# A minibinder for an ArsR family regulator

The target is an ArsR family transcriptional regulator from Bacteroidota, possibly just one domain of it.

Target sequence: MATEKVMDDEKRVDKAAYVLKAVAHPLRIKIIQMLNDSKELNVSTIYKNLNAEQSLISHHLINMRDKGILDIRRSGKNIYYFLVDTAVAEVIDCIYKSKILA

Starting binder: MARENRELIEEMTRLAMDVYRRYPDLNEEEQSDLIAIFLLIALFAKEARKLPPGEAIPRRVRRRVRQVFLRMLRQLRRKIRRHLRRGGQ

In silico complex, binder last:
Amino acid sequence: MATEKVMDDEKRVDKAAYVLKAVAHPLRIKIIQMLNDSKELNVSTIYKNLNAEQSLISHHLINMRDKGILDIRRSGKNIYYFLVDTAVAEVIDCIYKSKILA
Amino acid sequence: MARENRELIEEMTRLAMDVYRRYPDLNEEEQSDLIAIFLLIALFAKEARKLPPGEAIPRRVRRRVRQVFLRMLRQLRRKIRRHLRRGGQ
């Protein structure tokens, strides 16, 4: 009989692919890299640094939060985004360091 | 890293790089698909490096990773073919 451990491994691979597809957008990658470097940032800092419209950046931030990639912390009237797990940024860094796309 | 892990990484990288080099004018959806493929390769490589020297990622995991990779690549190639037909190329 198939064991739950075998099914767990396959589900984990499929889940990883799903998450990677969710972050596989140039703008989302830039956002993730910024959050990894600065630990947390508000929306204003993000869209100004990326020279992008606030509504576009907010859309990506909200979508990634809904998927558990990012979360928020409130401090007074300010909202700060941060990475739930830096593992995604580490994977992105592997691509940049490996020269695969050079 | 174990030979089995290295061989899978090299196989996937070669196939993904072939698409990257052959099709310079991917649209946004196609670019995102290719990025996801490279992220999968990078994740596998990162997990392989966590293991003791000579220890391979289990064969059942390597096999599933290859299956998922090939499906993603096939889907990307299908999108590229559709894109090229619409562009009259």

All structures and effects here come from a prediction model, and real binding may differ.

## Contacts along binder helices 2 and 3

Q: With the starting binder as the reference, what do the swaps F38L, L40P and R60Y do?

A: They are predicted to impair binding severely, and no reliable complex emerges. In the reference, F38 rests on target I100 and L101, L40 meets target L20, and R60 touches target V6 and forms a salt bridge with D9. Proline probably disrupts helix 2, although the swaps cannot be judged separately.

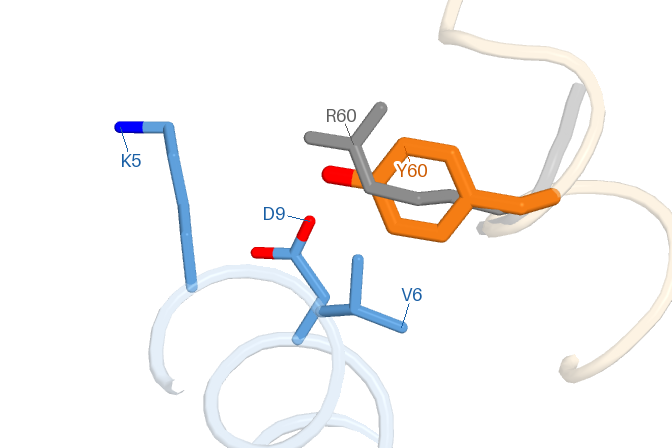
R60Y, overlaid on the reference pose near target K5, V6 and D9, with the old side chain gray, the new one orange and target residues blue. Throughout, dashed lines are the polar contacts of just the one model drawn; some don't hold up in repeat predictions, and the text doesn't count them.

Q: How does a mutant with L39M, A42V and V61Y fare?

A: Binding is predicted to weaken. M39 gives up target A24 but reaches V23, I29 and V91, while V42 moves from target I95 to V91 and C94. On helix 3, Y61 adds target V13 to its contact with D9. Meanwhile binder I35 loses target P26 and binder L43 loses target L20, so the added bulk may unseat helix 2.

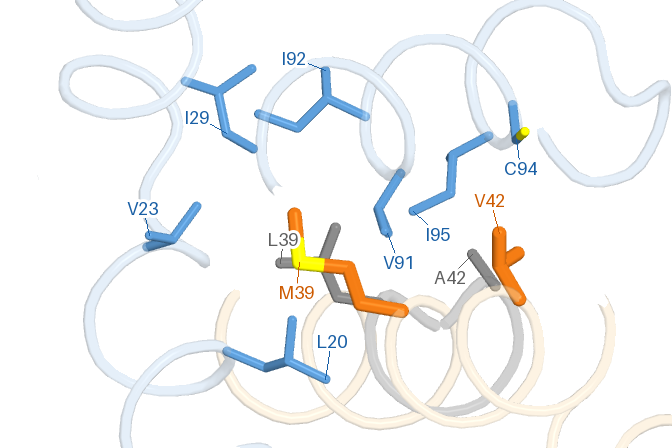
L39M and A42V among target L20, V23, I29, V91, I92, C94 and I95.

Q: What follows from V65T on helix 3?

A: This swap is predicted to improve binding, and the mutant becomes the reference. Valine lies against target V13, whereas the similarly sized but more polar threonine only grazes it. Binder F38 also loses target I100. These contacts do not explain the gain.

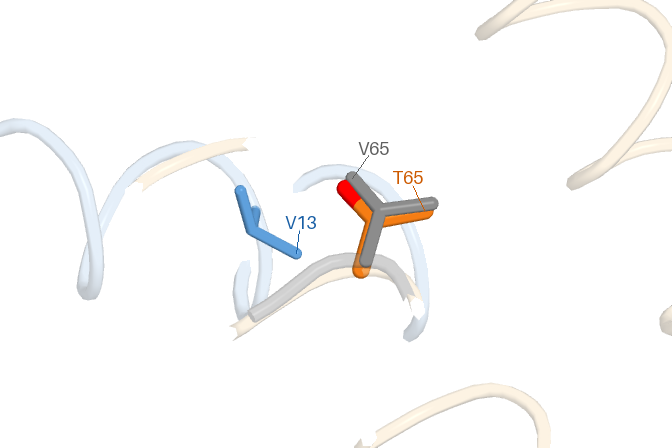
V65T beside target V13.

Q: What about A36V, R60N and V68W?

A: The set is predicted to be very damaging, leaving no dependable pose. In the reference, A36 sits against target K21, R60 touches target V6, and V68 skims target V13, D14 and A17. Larger side chains at 36 and 68 may crowd the facing target helix.

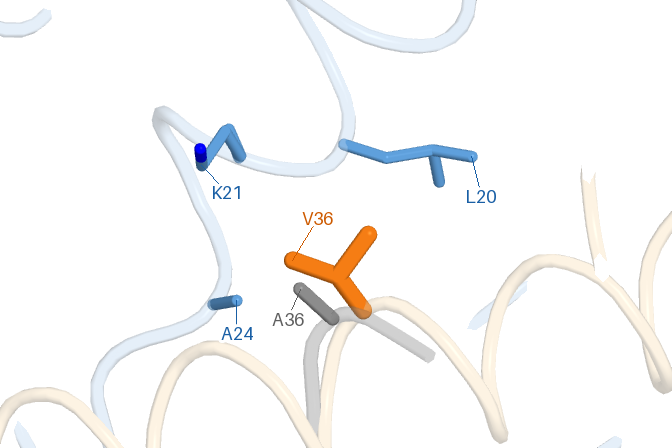
A36V near target L20, K21 and A24.

## Helix 1 and the binding face of helix 2

Q: What does R14N do on binder helix 1?

A: It is predicted to be tolerated, with little change, and the reference stays. Neither arginine nor asparagine makes lasting contact with the target, which probably explains why the lost charge matters so little.

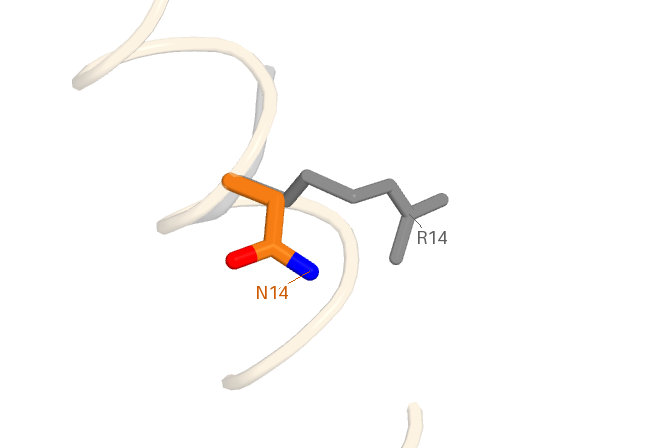
R14N, with no target residue close enough to draw.

Q: How do F38Y, L39Q and M72V act together?

A: Predicted binding weakens sharply, and the binder cannot be placed with confidence. In the reference, F38 touches target L101, M72 lies against target K21, and L39 nestles among target L20, A24, V91, I92 and I95. A polar amide in that hydrophobic patch is the likeliest problem, though it is not tested alone.

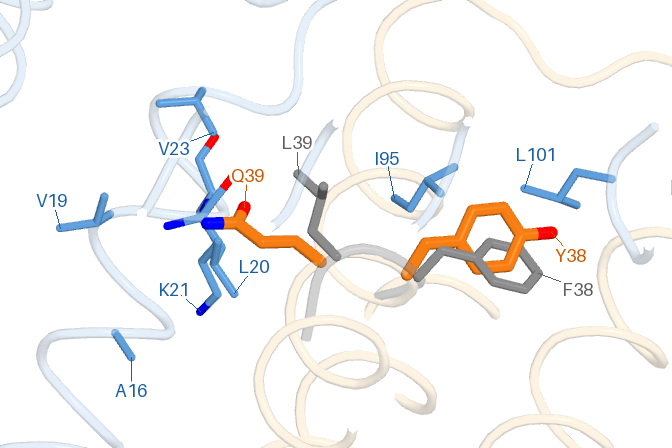
L39Q and F38Y, overlaid on the reference pose near target L20, V23, I95 and L101.

Q: What happens with S32Q, L40M and K46F?

A: This mutant is predicted to impair binding greatly and has no trustworthy pose. Binder S32 hydrogen-bonds to the backbone of target A24, L40 meets target L20, and K46 lies along target E90 and C94, forming a salt bridge with E90. Phenylalanine cannot supply that charge pair, but any of the swaps could contribute.

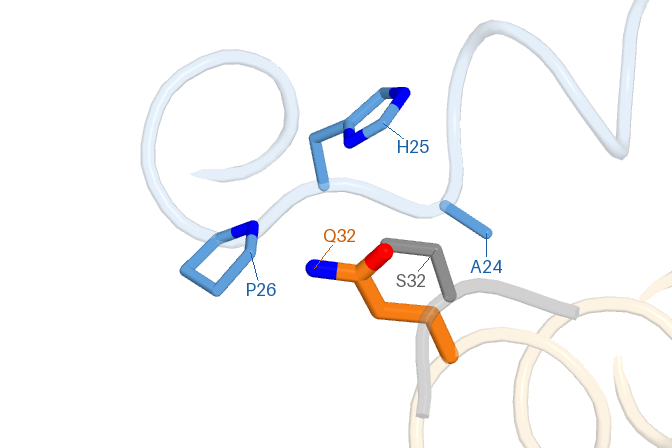
S32Q beside target A24, H25 and P26.

Q: What is the effect of L43I alone?

A: It is predicted to be highly damaging, and the complex is no longer well defined. Leucine here contacts target L20 and V91. Isoleucine is just as hydrophobic but branches next to the backbone, so it may fit poorly or reach too little of this surface.

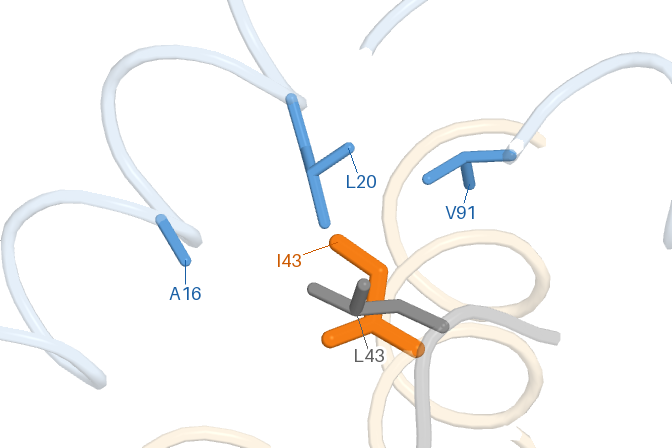
L43I near target A16, L20 and V91.

Q: And S32D by itself?

A: On this reference it is predicted to weaken binding drastically, with no reliable pose. The serine hydroxyl can donate a hydrogen bond to the backbone of target A24, which a charged aspartate cannot. This version of the interface may depend on that bond.

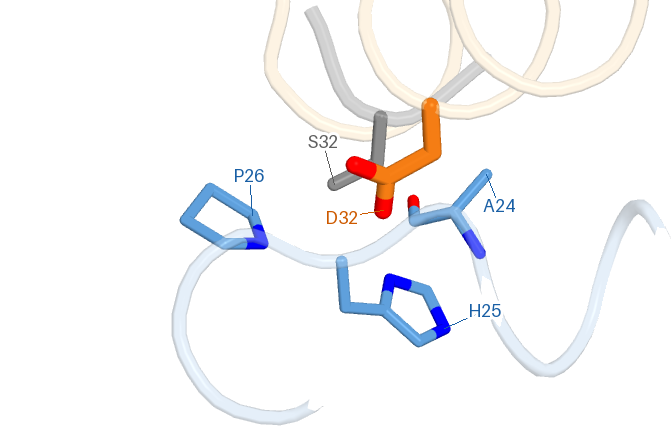
S32D next to target A24, H25 and P26.

## Around target V13 and A24

Q: What comes of K50R, R64Y and T65V?

A: Together they are predicted to impair binding. Binder position 50 has no steady target contact with either residue. Y64 still lies against target E10 and V13, but replaces the salt bridge to target D14 with a hydrogen bond. V65 regains its contact with target V13, undoing the earlier favorable swap. Both that reversal and the lost charge pair are plausible costs.

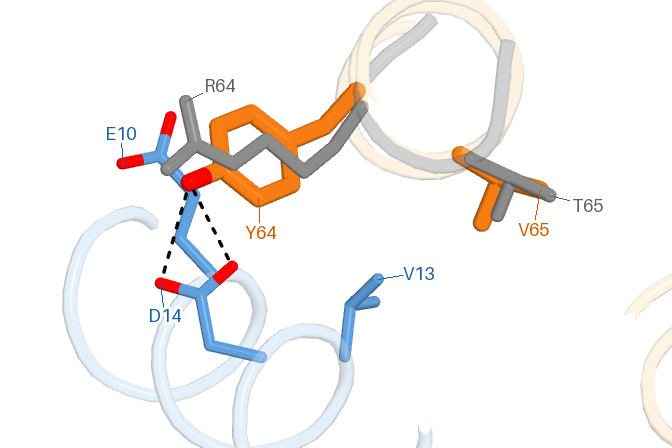
R64Y and T65V facing target E10, V13 and D14.

Q: How does the binder respond to L40F, L43W and V61T?

A: The combination is predicted to strengthen binding and becomes the reference. F40 keeps target L20 and extends to V13 and A17. W43 keeps target L20 and V91 and adds V13 and A16, while T61 only brushes target D9 and V13. Elsewhere, binder E47 gains a salt bridge with target R12, binder V68 settles on target V13, and binder F38 regains target I100 as M17 loses it. The aromatic rings plausibly cover the hydrophobic face of the target helix more fully, though no swap is isolated.

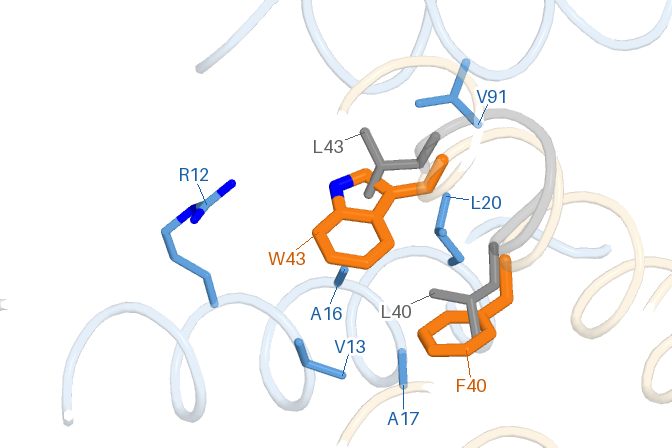
L43W and L40F against target R12, V13, A16, A17, L20 and V91.

Q: What do S32D, F38N and P58S do on this reference?

A: They are predicted to be advantageous, and all are carried forward. D32 lies against target A24 and H25 in place of serine's hydrogen bond. N38 gives up target I100 and L101 and just grazes I95. Binder loop position 58 remains without steady contact, and binder K50 comes near the like-charged target R12.

These contacts do not account for the gain, but they accompany a reversal from the lone S32D mutant. Perhaps the aromatic contacts make the hydrogen bond dispensable, or the accompanying swaps compensate.

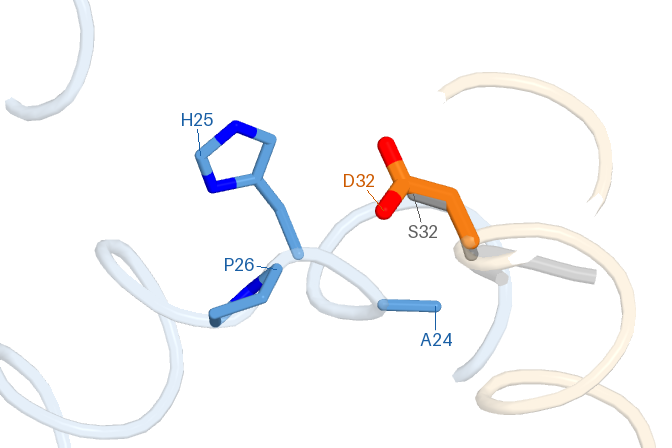
S32D alongside target A24, H25 and P26.

## The hydrophobic patch and its charged rim

Q: What results from L39K, T61A and V68I?

A: Binding is predicted to weaken greatly, and the binder adopts a different pose. K39 leaves the hydrophobic patch and forms a salt bridge with target D66. A61 loses target D9, and I68 loses target V13. The cost of burying a charge at 39 probably drives the move, and the new salt bridge does not appear to make up for it.

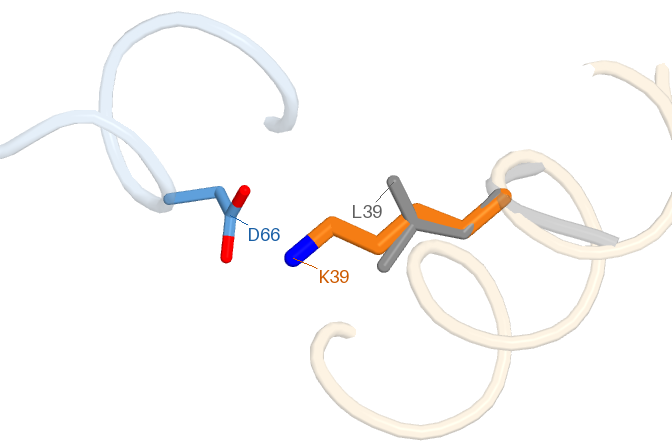
L39K and target D66, with the old binder laid onto the mutant's pose.

Q: How does M72D fare on helix 3?

A: It is predicted to leave binding about the same, so the reference keeps methionine. Aspartate exchanges packing against target K21 for a salt bridge with it, but binder R71 also comes close to that lysine. The attraction may be offset by this repulsion and the lost packing.

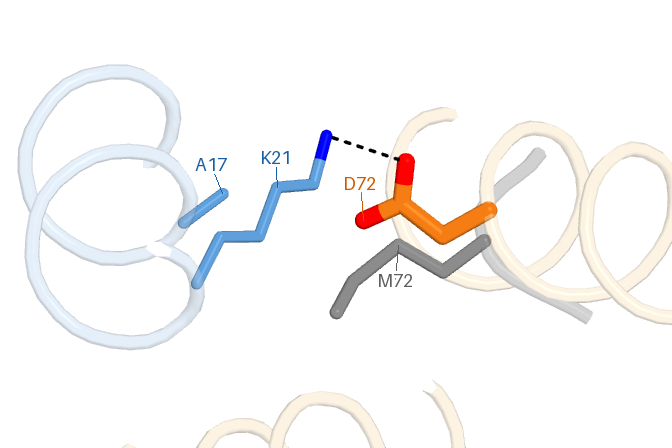
M72D near target A17 and K21.

Q: What about K46P, R60S and T61S?

A: This mutant is predicted to be severely damaging, and its pose shifts. P46 loses target C94 and the salt bridge with E90, S61 loses target D9, and position 60 has no steady contact before or after. Binder W43 also slips off target R12 and V13, and binder E47 loses its salt bridge with R12. Proline may distort helix 2, which would explain why its neighbors suffer.

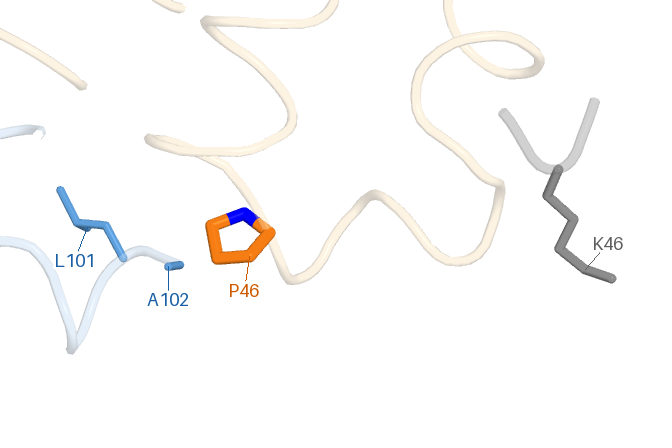
K46P with target L101 and A102, the old binder laid onto the mutant's pose.

Q: What do N38V, F40I and R64Y do?

A: They are predicted to impair binding heavily, giving no credible pose. In the reference, N38 has only a glancing contact with target I95, F40 spans target V13, A17 and L20, and R64 pairs with target D14. Losing both the ring's reach and the salt bridge probably matters, but their shares are unknown.

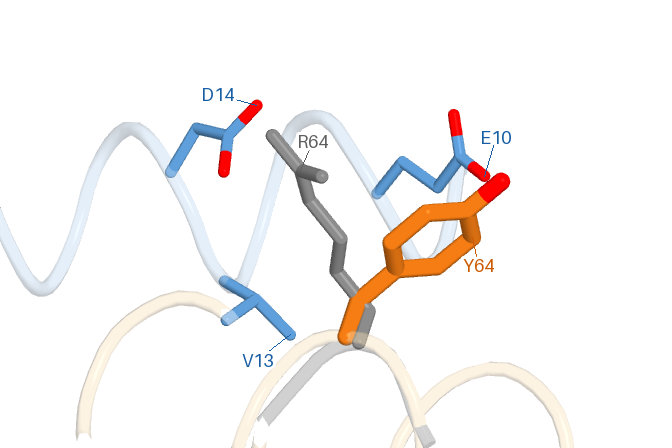
R64Y, overlaid on the reference pose near target E10, V13 and D14.

Q: What is the effect of L39I alone?

A: A large weakening of binding is predicted. Isoleucine keeps target L20 and I95 but loses A24, V91 and I92. Binder M72 also leaves target K21, which binder K79, a like charge, now approaches. The patch seems to select for leucine's shape as well as its hydrophobicity.

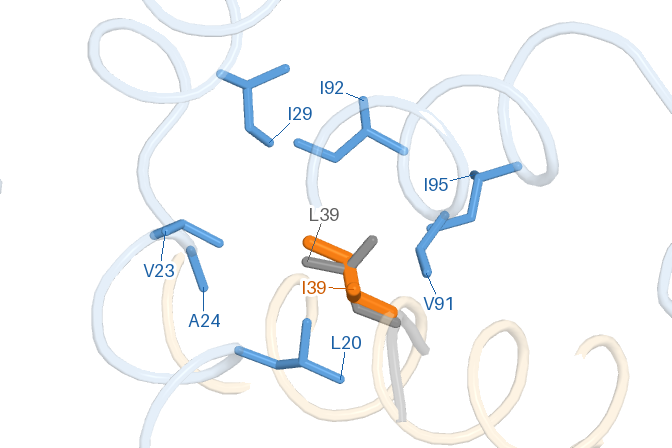
L39I among target L20, V23, A24, I29, V91, I92 and I95.

## The whole interface

The best design carries S32D, F38N, L40F, L43W, P58S, V61T and V65T. It is predicted to bind far better than the starting binder, with a confidently modelled interface.

Final binder: MARENRELIEEMTRLAMDVYRRYPDLNEEEQDDLIAINLFIAWFAKEARKLPPGEAISRRTRRRTRQVFLRMLRQLRRKIRRHLRRGGQ

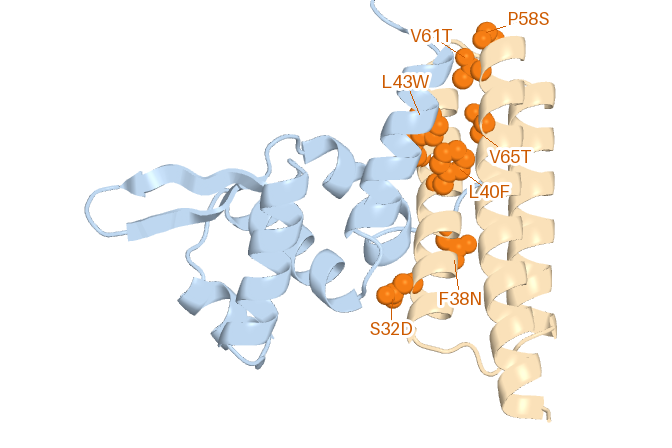
The final complex, with the target pale blue, the binder pale orange and side chains that differ from the start as orange spheres.

The predictions favor a hydrophobic core on binder helix 2. Leucine at 39 suits the patch formed by target L20, A24, V91, I92 and I95, and every mutant replacing it fares worse. Aromatic F40 and W43, introduced together, cover the target surface around V13, A16, A17 and L20. Binder I35 and the small A36 and A42 flank this core.

At the rim, the favored designs keep complementary charges: binder K46 with target E90, binder E47 with target R12, and binder R64 with target D14. On helix 3, threonine is preferred to valine at 65, and position 72 accepts methionine or aspartate against target K21. Binder position 38 need not be aromatic, while aspartate at 32 is favorable only in the later combination.

The predictions argue against isoleucine at 39 or 43 and, from combined swaps, against polar or charged residues at 39, proline within helix 2 and loss of the rim's salt bridges.